Designing a minibinder for a ribonuclease HI family protein

The starting design is a 65-residue minibinder that rests its first two helices against a ribonuclease HI family protein from a Deltaproteobacteria bacterium.

Target sequence: MIRRPPGQARRWDVTHPWVEVFLDGASRGNPGPAGLGVVFRQEDGPVLLTMKEYLGEVTNNVAEYRALLAALAEAARRGLKRLRIHTDSQLMQRQLVGVYRVRQPHLRRLHEEALRGLTFLEQYEILHVPRELNKEADGLANQAIEEHFRQ

Starting design: QPSLEEIVLRHARNQRRNIKRYVKEGRYDKAIETFIGSVSRILSFADRIDMKSFLKRLAKDDDKQ

Predicted structure:
Amino acid sequence: MIRRPPGQARRWDVTHPWVEVFLDGASRGNPGPAGLGVVFRQEDGPVLLTMKEYLGEVTNNVAEYRALLAALAEAARRGLKRLRIHTDSQLMQRQLVGVYRVRQPHLRRLHEEALRGLTFLEQYEILHVPRELNKEADGLANQAIEEHFRQ
Amino acid sequence: QPSLEEIVLRHARNQRRNIKRYVKEGRYDKAIETFIGSVSRILSFADRIDMKSFLKRLAKDDDKQ
Repeated sequence: MIRRPPGQARRWDVTHPWVEVFLDGASRGNPGPAGLGVVFRQEDGPVLLTMKEYLGEVTNNVAEYRALLAALAEAARRGLKRLRIHTDSQLMQRQLVGVYRVRQPHLRRLHEEALRGLTFLEQYEILHVPRELNKEADGLANQAIEEHFRQ
Repeated sequence: QPSLEEIVLRHARNQRRNIKRYVKEGRYDKAIETFIGSVSRILSFADRIDMKSFLKRLAKDDDKQ
């Protein structure tokens, strides 16, 4: 039996490694001044990249989704195809895997944008982690807020 | 840009791959939770996609590739 031949290979079409992504949205109030933080880390390895950005005044849940969207956009730019995504937002994690419905219209728009962004990956997981294991991303999110107001 | 049906289908396929891996790793509670989430998502979009087409495509994925 002949199986479908492999497609034309590009350099980046070789089996892509898993990249660990830790992301956090922080806000000073709900809504309030907010920031995002993202850490990309090689599986069992060093940090590859960090991101932080001031978001203006948004709710915590919006900041969490904005962190995910920023991470997905950067992964796309860098050709990262296999992401293990970690968040300390149980709500967002459960919404992204389908266990919880997204009720608020503005959050639903961000959710659907995130689902669309995930389709560009070959494979992904969305995992909840305790905040104690998400300190780097949390620190970056808070730095973005602090730096904005120090300017 | 992918249609909503294509988005939902790609997520279902991704979760199927995760379920298979969780079962291989002996993580049965995680596999069940992932399955429940995948089904719940499909149902939440059922009125917005062509379910007959979707289910036929999903059923074909049972073949080993």

On the binder's first helix, Ile7 lies against target Leu115, Arg116 and Thr119, while His11, Asn14 and Asn18 hydrogen-bond to the target strand at Tyr124. On the second, Arg41 and Phe45 meet target Leu115. Every structure and binding verdict here comes from computation, with nothing measured. Each round applies substitutions to the binder and compares the result with the reference, the best design up to that point.

1. What do I7V, R10Q and Y22H do together? They are expected to reduce affinity sharply, so the starting design remains the reference. Binder Val7 keeps isoleucine's partners, Gln10 still touches target Thr119, and His22 preserves the hydrogen bond to target Glu125. Binder Pro2 even gains a backbone hydrogen bond to target Arg116. These contacts do not explain the drop.

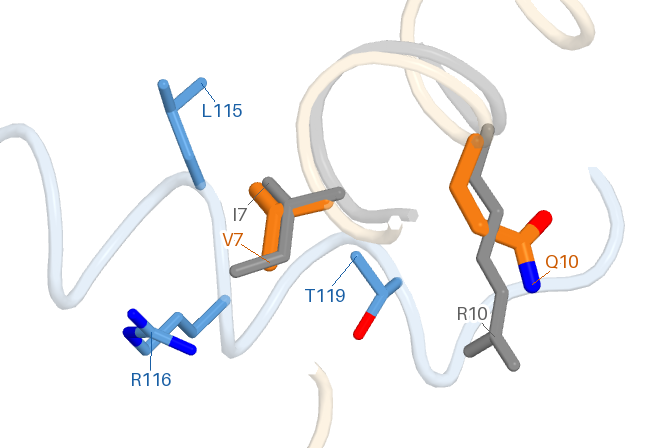
I7V and R10Q beside target Leu115, Arg116 and Thr119, with old side chains gray, new ones orange and target residues blue. Throughout, dashed lines are the polar contacts of just the one model drawn; a bond that most other predictions lack is treated as absent in the text.

2. How does I7V fare alone? The design is about as likely to bind as before, by the model, and the substitution is not kept. Valine, a carbon smaller, covers the same target Leu115, Arg116 and Thr119, and the Pro2 bond reappears. The previous loss therefore probably involves R10Q, Y22H or the combination.

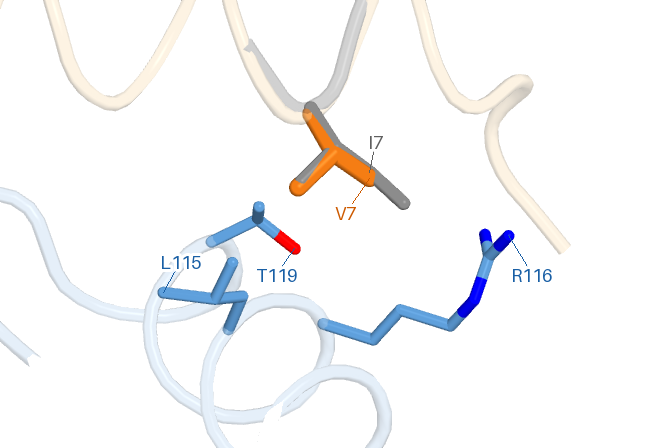
I7V with target Leu115, Arg116 and Thr119.

3. What follows from N18W, R41I and F45Y? The trio is expected to enhance affinity and becomes the reference. Binder Trp18 keeps asparagine's bond to the target Tyr124 backbone and adds packing against Glu125 and the target's own Trp18. On the second helix, Ile41 trades arginine's contacts with target Leu96 and Leu115 for Val97 and Gly98. Tyr45 keeps target Leu115 while adding packing and hydrogen bonds at His111 and Glu112.

   Binder His11 also switches its hydrogen bond from target Tyr124 to the Leu96 backbone, and binder Arg21 loses its salt bridge to target Glu125. Broader nonpolar contact may drive the gain, but no single substitution can claim it.

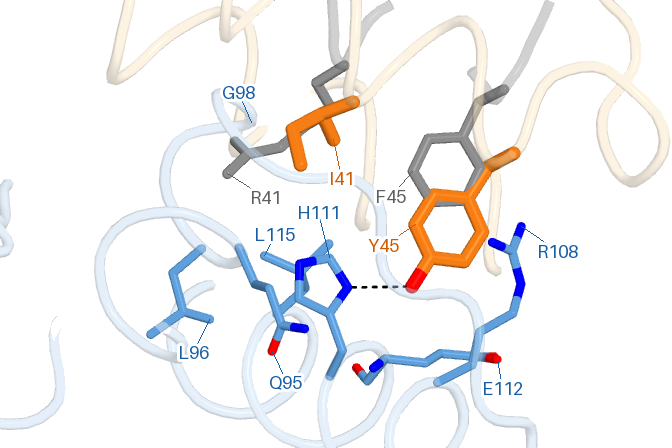
R41I and F45Y near target Leu96, Gly98, His111, Glu112 and Leu115.

4. Where do R21F, I41Q and S53E lead? By the model, this variant is much less likely to bind, and it is dropped. Binder Gln41 hydrogen-bonds to target His111 and the Leu96 backbone but gives up Val97, and neighboring Ser40 loses target Gly98. Neither Phe21 nor Glu53 makes lasting contact. Lost packing on the target loop is a plausible cause, though unproven.

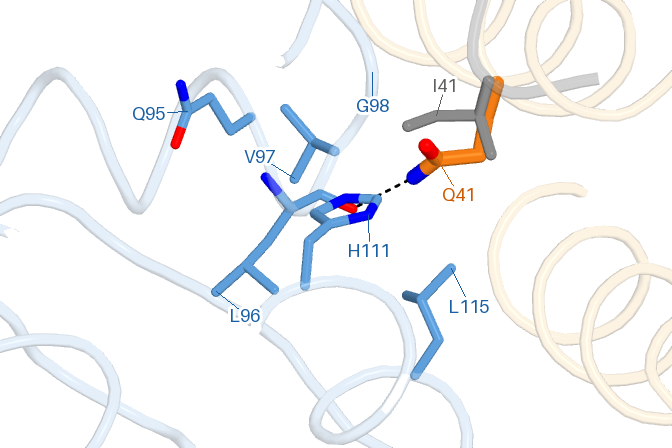
I41Q among target Leu96, Val97, Gly98, His111 and Leu115.

5. What happens with R10N, I41F and Y45F? A large reduction in affinity is expected, and the reference stands. Binder Asn10 lacks arginine's bond to the target Thr119 backbone, Phe41 exchanges target Val97 for Leu115, and Phe45 retains only Leu115. Several sites change at once, so the blame cannot be assigned.

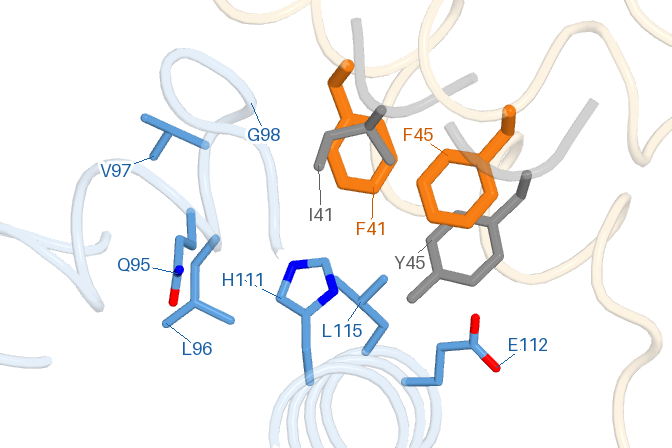
I41F and Y45F near target Val97, Gly98, His111, Glu112 and Leu115.

6. What is the effect of L4E? It is expected to reduce affinity and is discarded. Near the start of the binder's first helix, leucine rests against target Glu112, whereas glutamate puts a negative charge beside that acid. Repulsion probably contributes, and binder His11 also loses its packing on target Leu115 and Tyr124.

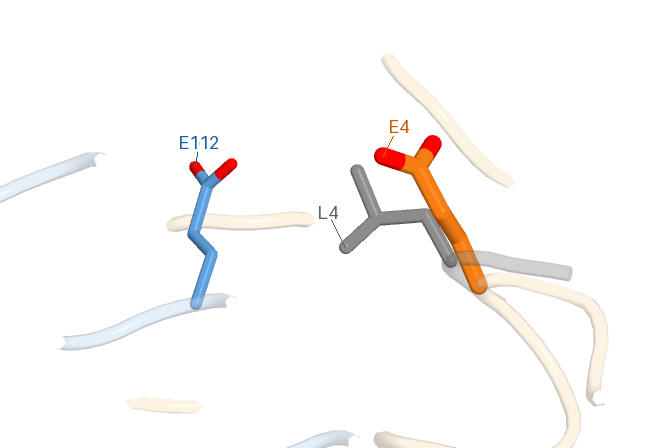
L4E beside target Glu112.

7. How does the design respond to R17N? Predicted affinity is essentially unchanged, and Arg17 stays. The binder's arginine bonds to the target Glu122 backbone and lies against Gln123, while the shorter asparagine holds neither. Those contacts apparently contribute little.

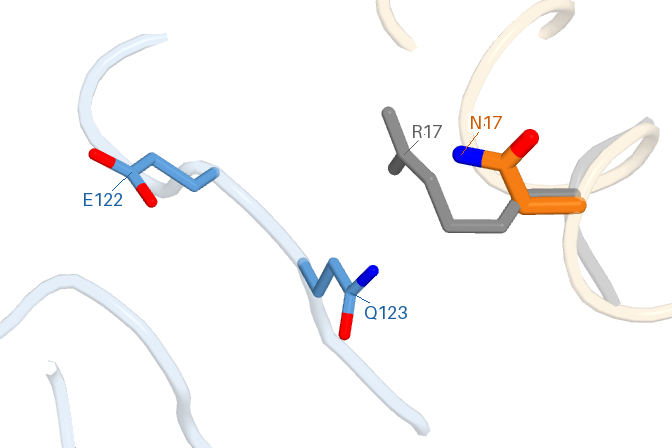
R17N with target Glu122 and Gln123.

8. What does I7V do on the present reference? The design is now more likely to bind, by the model, and Val7 is carried forward. It touches target Leu115, Arg116 and Thr119 just as isoleucine does, so the contacts leave the gain unexplained. The contrast with round 2 suggests that its value depends on the surrounding residues.

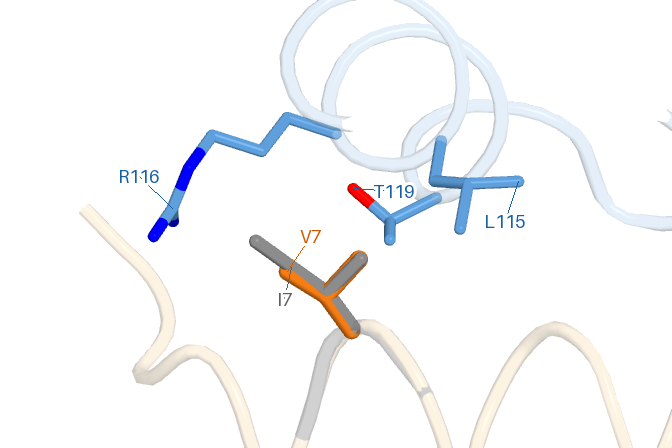
I7V against target Leu115, Arg116 and Thr119.

9. What comes of Q15M? Expected affinity falls steeply, so Gln15 is retained. This first-helix glutamine only grazes target Val97 and Tyr124, and methionine grazes just Tyr124. Binder Trp18 gains packing on that tyrosine, but Ile41 loses target Val97. The cost may be indirect, arising from a shift in neighboring side chains.

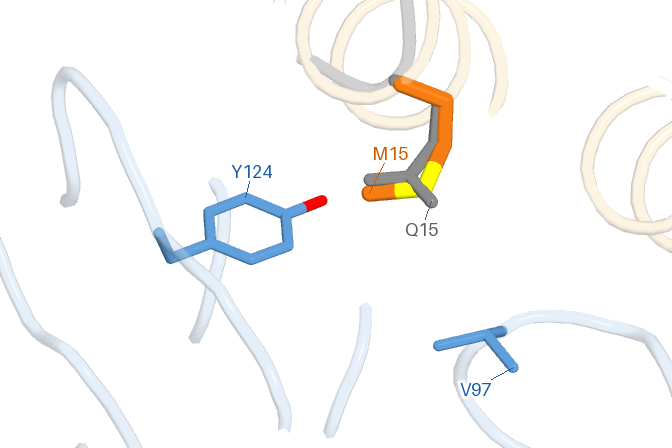
Q15M near target Val97 and Tyr124.

10. How does S38M compare? The model finds binding about equally likely, and the reference is unchanged. Serine and methionine alike only brush target Val97 from the binder's second helix, so the larger nonpolar side chain seems to find little to cover.

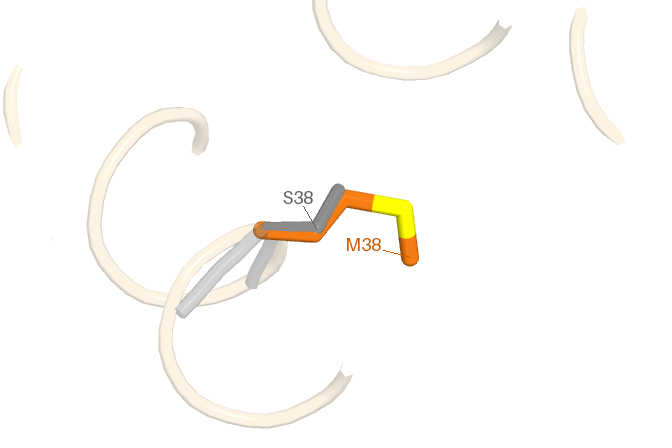
S38M, with no target residue near enough to be drawn.

11. What does Y45E bring? It makes the design far less likely to bind, by the model, and is rejected. Binder Tyr45 spans target His111, Glu112 and Leu115, whereas glutamate merely skims Arg108. Binder Ser40 also loses target Gly98, and a salt bridge from binder Glu33 to target Arg94 does not compensate. An acid probably suits neither the greasy Leu115 nor the negative Glu112.

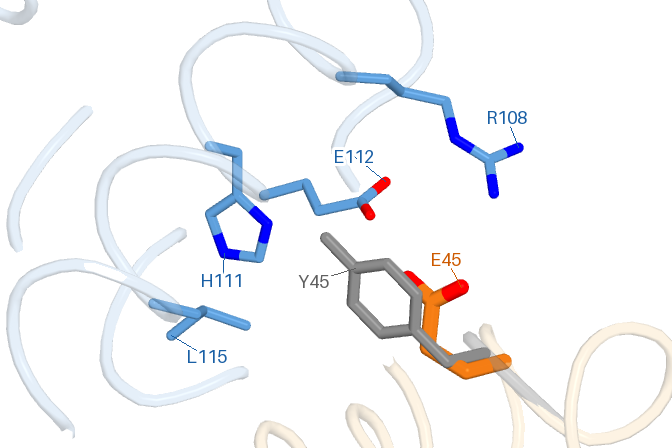
Y45E with target Arg108, His111, Glu112 and Leu115.

12. How do V7Y, R17H and E33M turn out? The variant is much less likely to bind, by the model, and is set aside. It has no reliable placement, so its contacts cannot be read. In the reference, Val7 sits on the target's Leu115 helix, Arg17 reaches target Glu122, and Glu33 hardly meets the target. Tyrosine may be too bulky at position 7, but that is not tested alone.

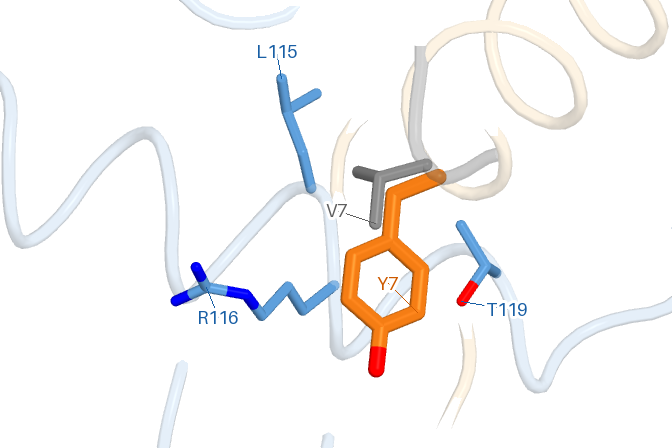
V7Y beside target Leu115, Arg116 and Thr119.

13. What about V7D, G37Q and Y45W? They are expected to reduce affinity greatly and are not adopted. The model cannot place this binder with confidence. Asp7 puts charge at a largely nonpolar contact, Gln37 adds a side chain where glycine skirts target Val97 to Val99, and Trp45 enlarges the ring facing target Leu115. Any of these could be responsible.

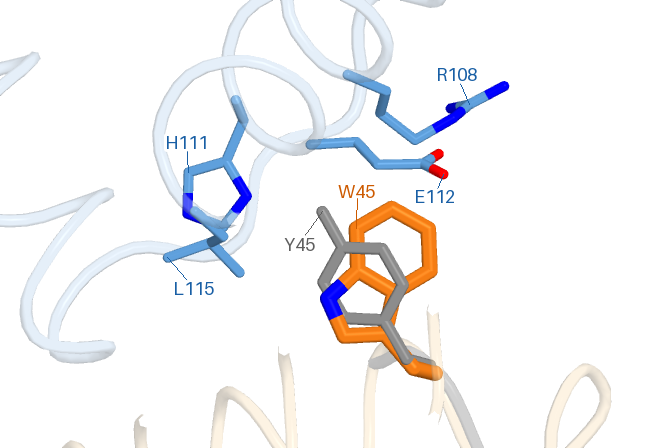
Y45W, overlaid on the earlier design's pose, with target Arg108, His111, Glu112 and Leu115.

14. What does Y45F do by itself? Expected affinity stays about level, and the reference keeps Tyr45. Phenylalanine gives up the contacts with target His111 and Glu112 but still covers Leu115. Set beside Y45E, this suggests that the ring matters more than the hydroxyl. It also points toward R10N, I41F or the combination as the trouble in round 5.

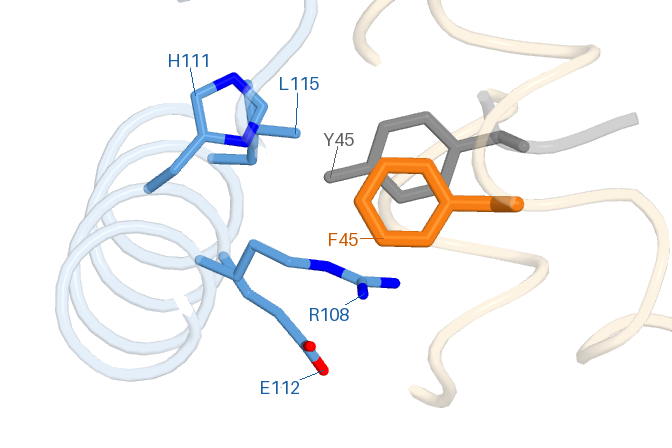
Y45F with target Arg108, His111, Glu112 and Leu115.

15. What results from P2T, H11L and G37Q? Binding becomes far less likely, by the model, and the reference holds. No dependable pose emerges. In the reference, the Pro2 backbone bonds to target Arg116, while His11 bonds to the target Leu96 backbone and lies against Leu115 and Tyr124. Leucine's side chain cannot make that bond, but G37Q, shared with round 13, is also a suspect.

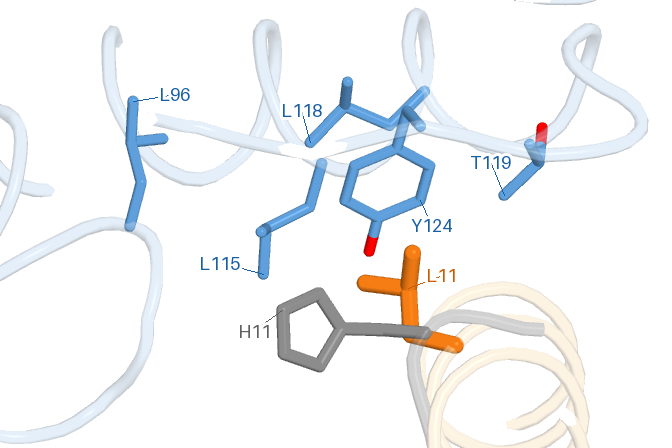
H11L among target Leu96, Leu115, Leu118, Thr119 and Tyr124.

16. How do L4M, Q15S and G37A perform? Together they are expected to reduce affinity, and none is kept. Binder Met4 preserves contact with target Glu112 and Ala37 meets target Gly98, but Ser15 loses glutamine's light touch on the target. Binder His11 loses its packing on target Leu115 and Tyr124, and Tyr22 its bond to target Glu125. Small changes may have unsettled the first helix's fit.

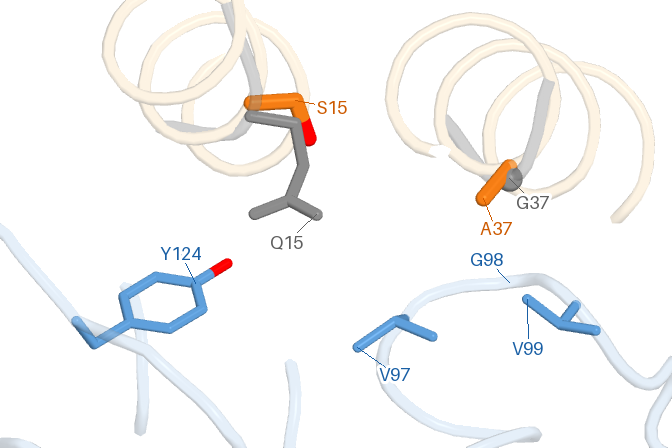
G37A and Q15S near target Val97, Gly98, Val99 and Tyr124.

The best design overall is the reference from round 8, carrying I7V, N18W, R41I and F45Y. By the model, it is far more likely to bind than the starting design, and its interface is predicted with confidence.

Final design: QPSLEEVVLRHARNQRRWIKRYVKEGRYDKAIETFIGSVSIILSYADRIDMKSFLKRLAKDDDKQ

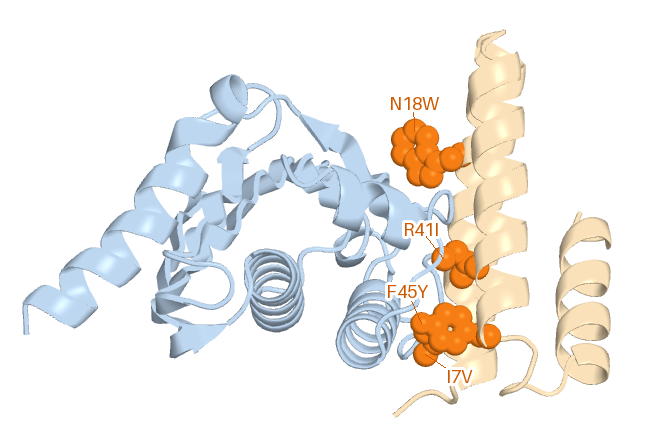
The whole final complex, with the target pale blue, the binder pale orange and side chains that differ from the start as orange spheres.

The predictions favor a binder that covers the target helix around Leu115, the Val97 and Gly98 loop, and the strand at Tyr124. Against the helix, they favor a compact nonpolar side chain at binder position 7, an uncharged one such as leucine at 4, and tyrosine or phenylalanine at 45. Trp18 on the strand and Ile41 on the loop belong to the preferred design, although their benefit is seen only in combination. Binder Arg10, His11 and Asn14 supply hydrogen bonds to the target backbone and are sensible to retain, though none is tested alone. Positions 17 and 38 each tolerate the substitution tried.

The predictions disfavor acids at binder positions 4 and 45, both near target Glu112, and methionine in place of Gln15. With less certainty, since the evidence comes from combined substitutions, they also argue against bulk or charge at 7, glutamine or phenylalanine at 41, and anything larger than glycine at 37.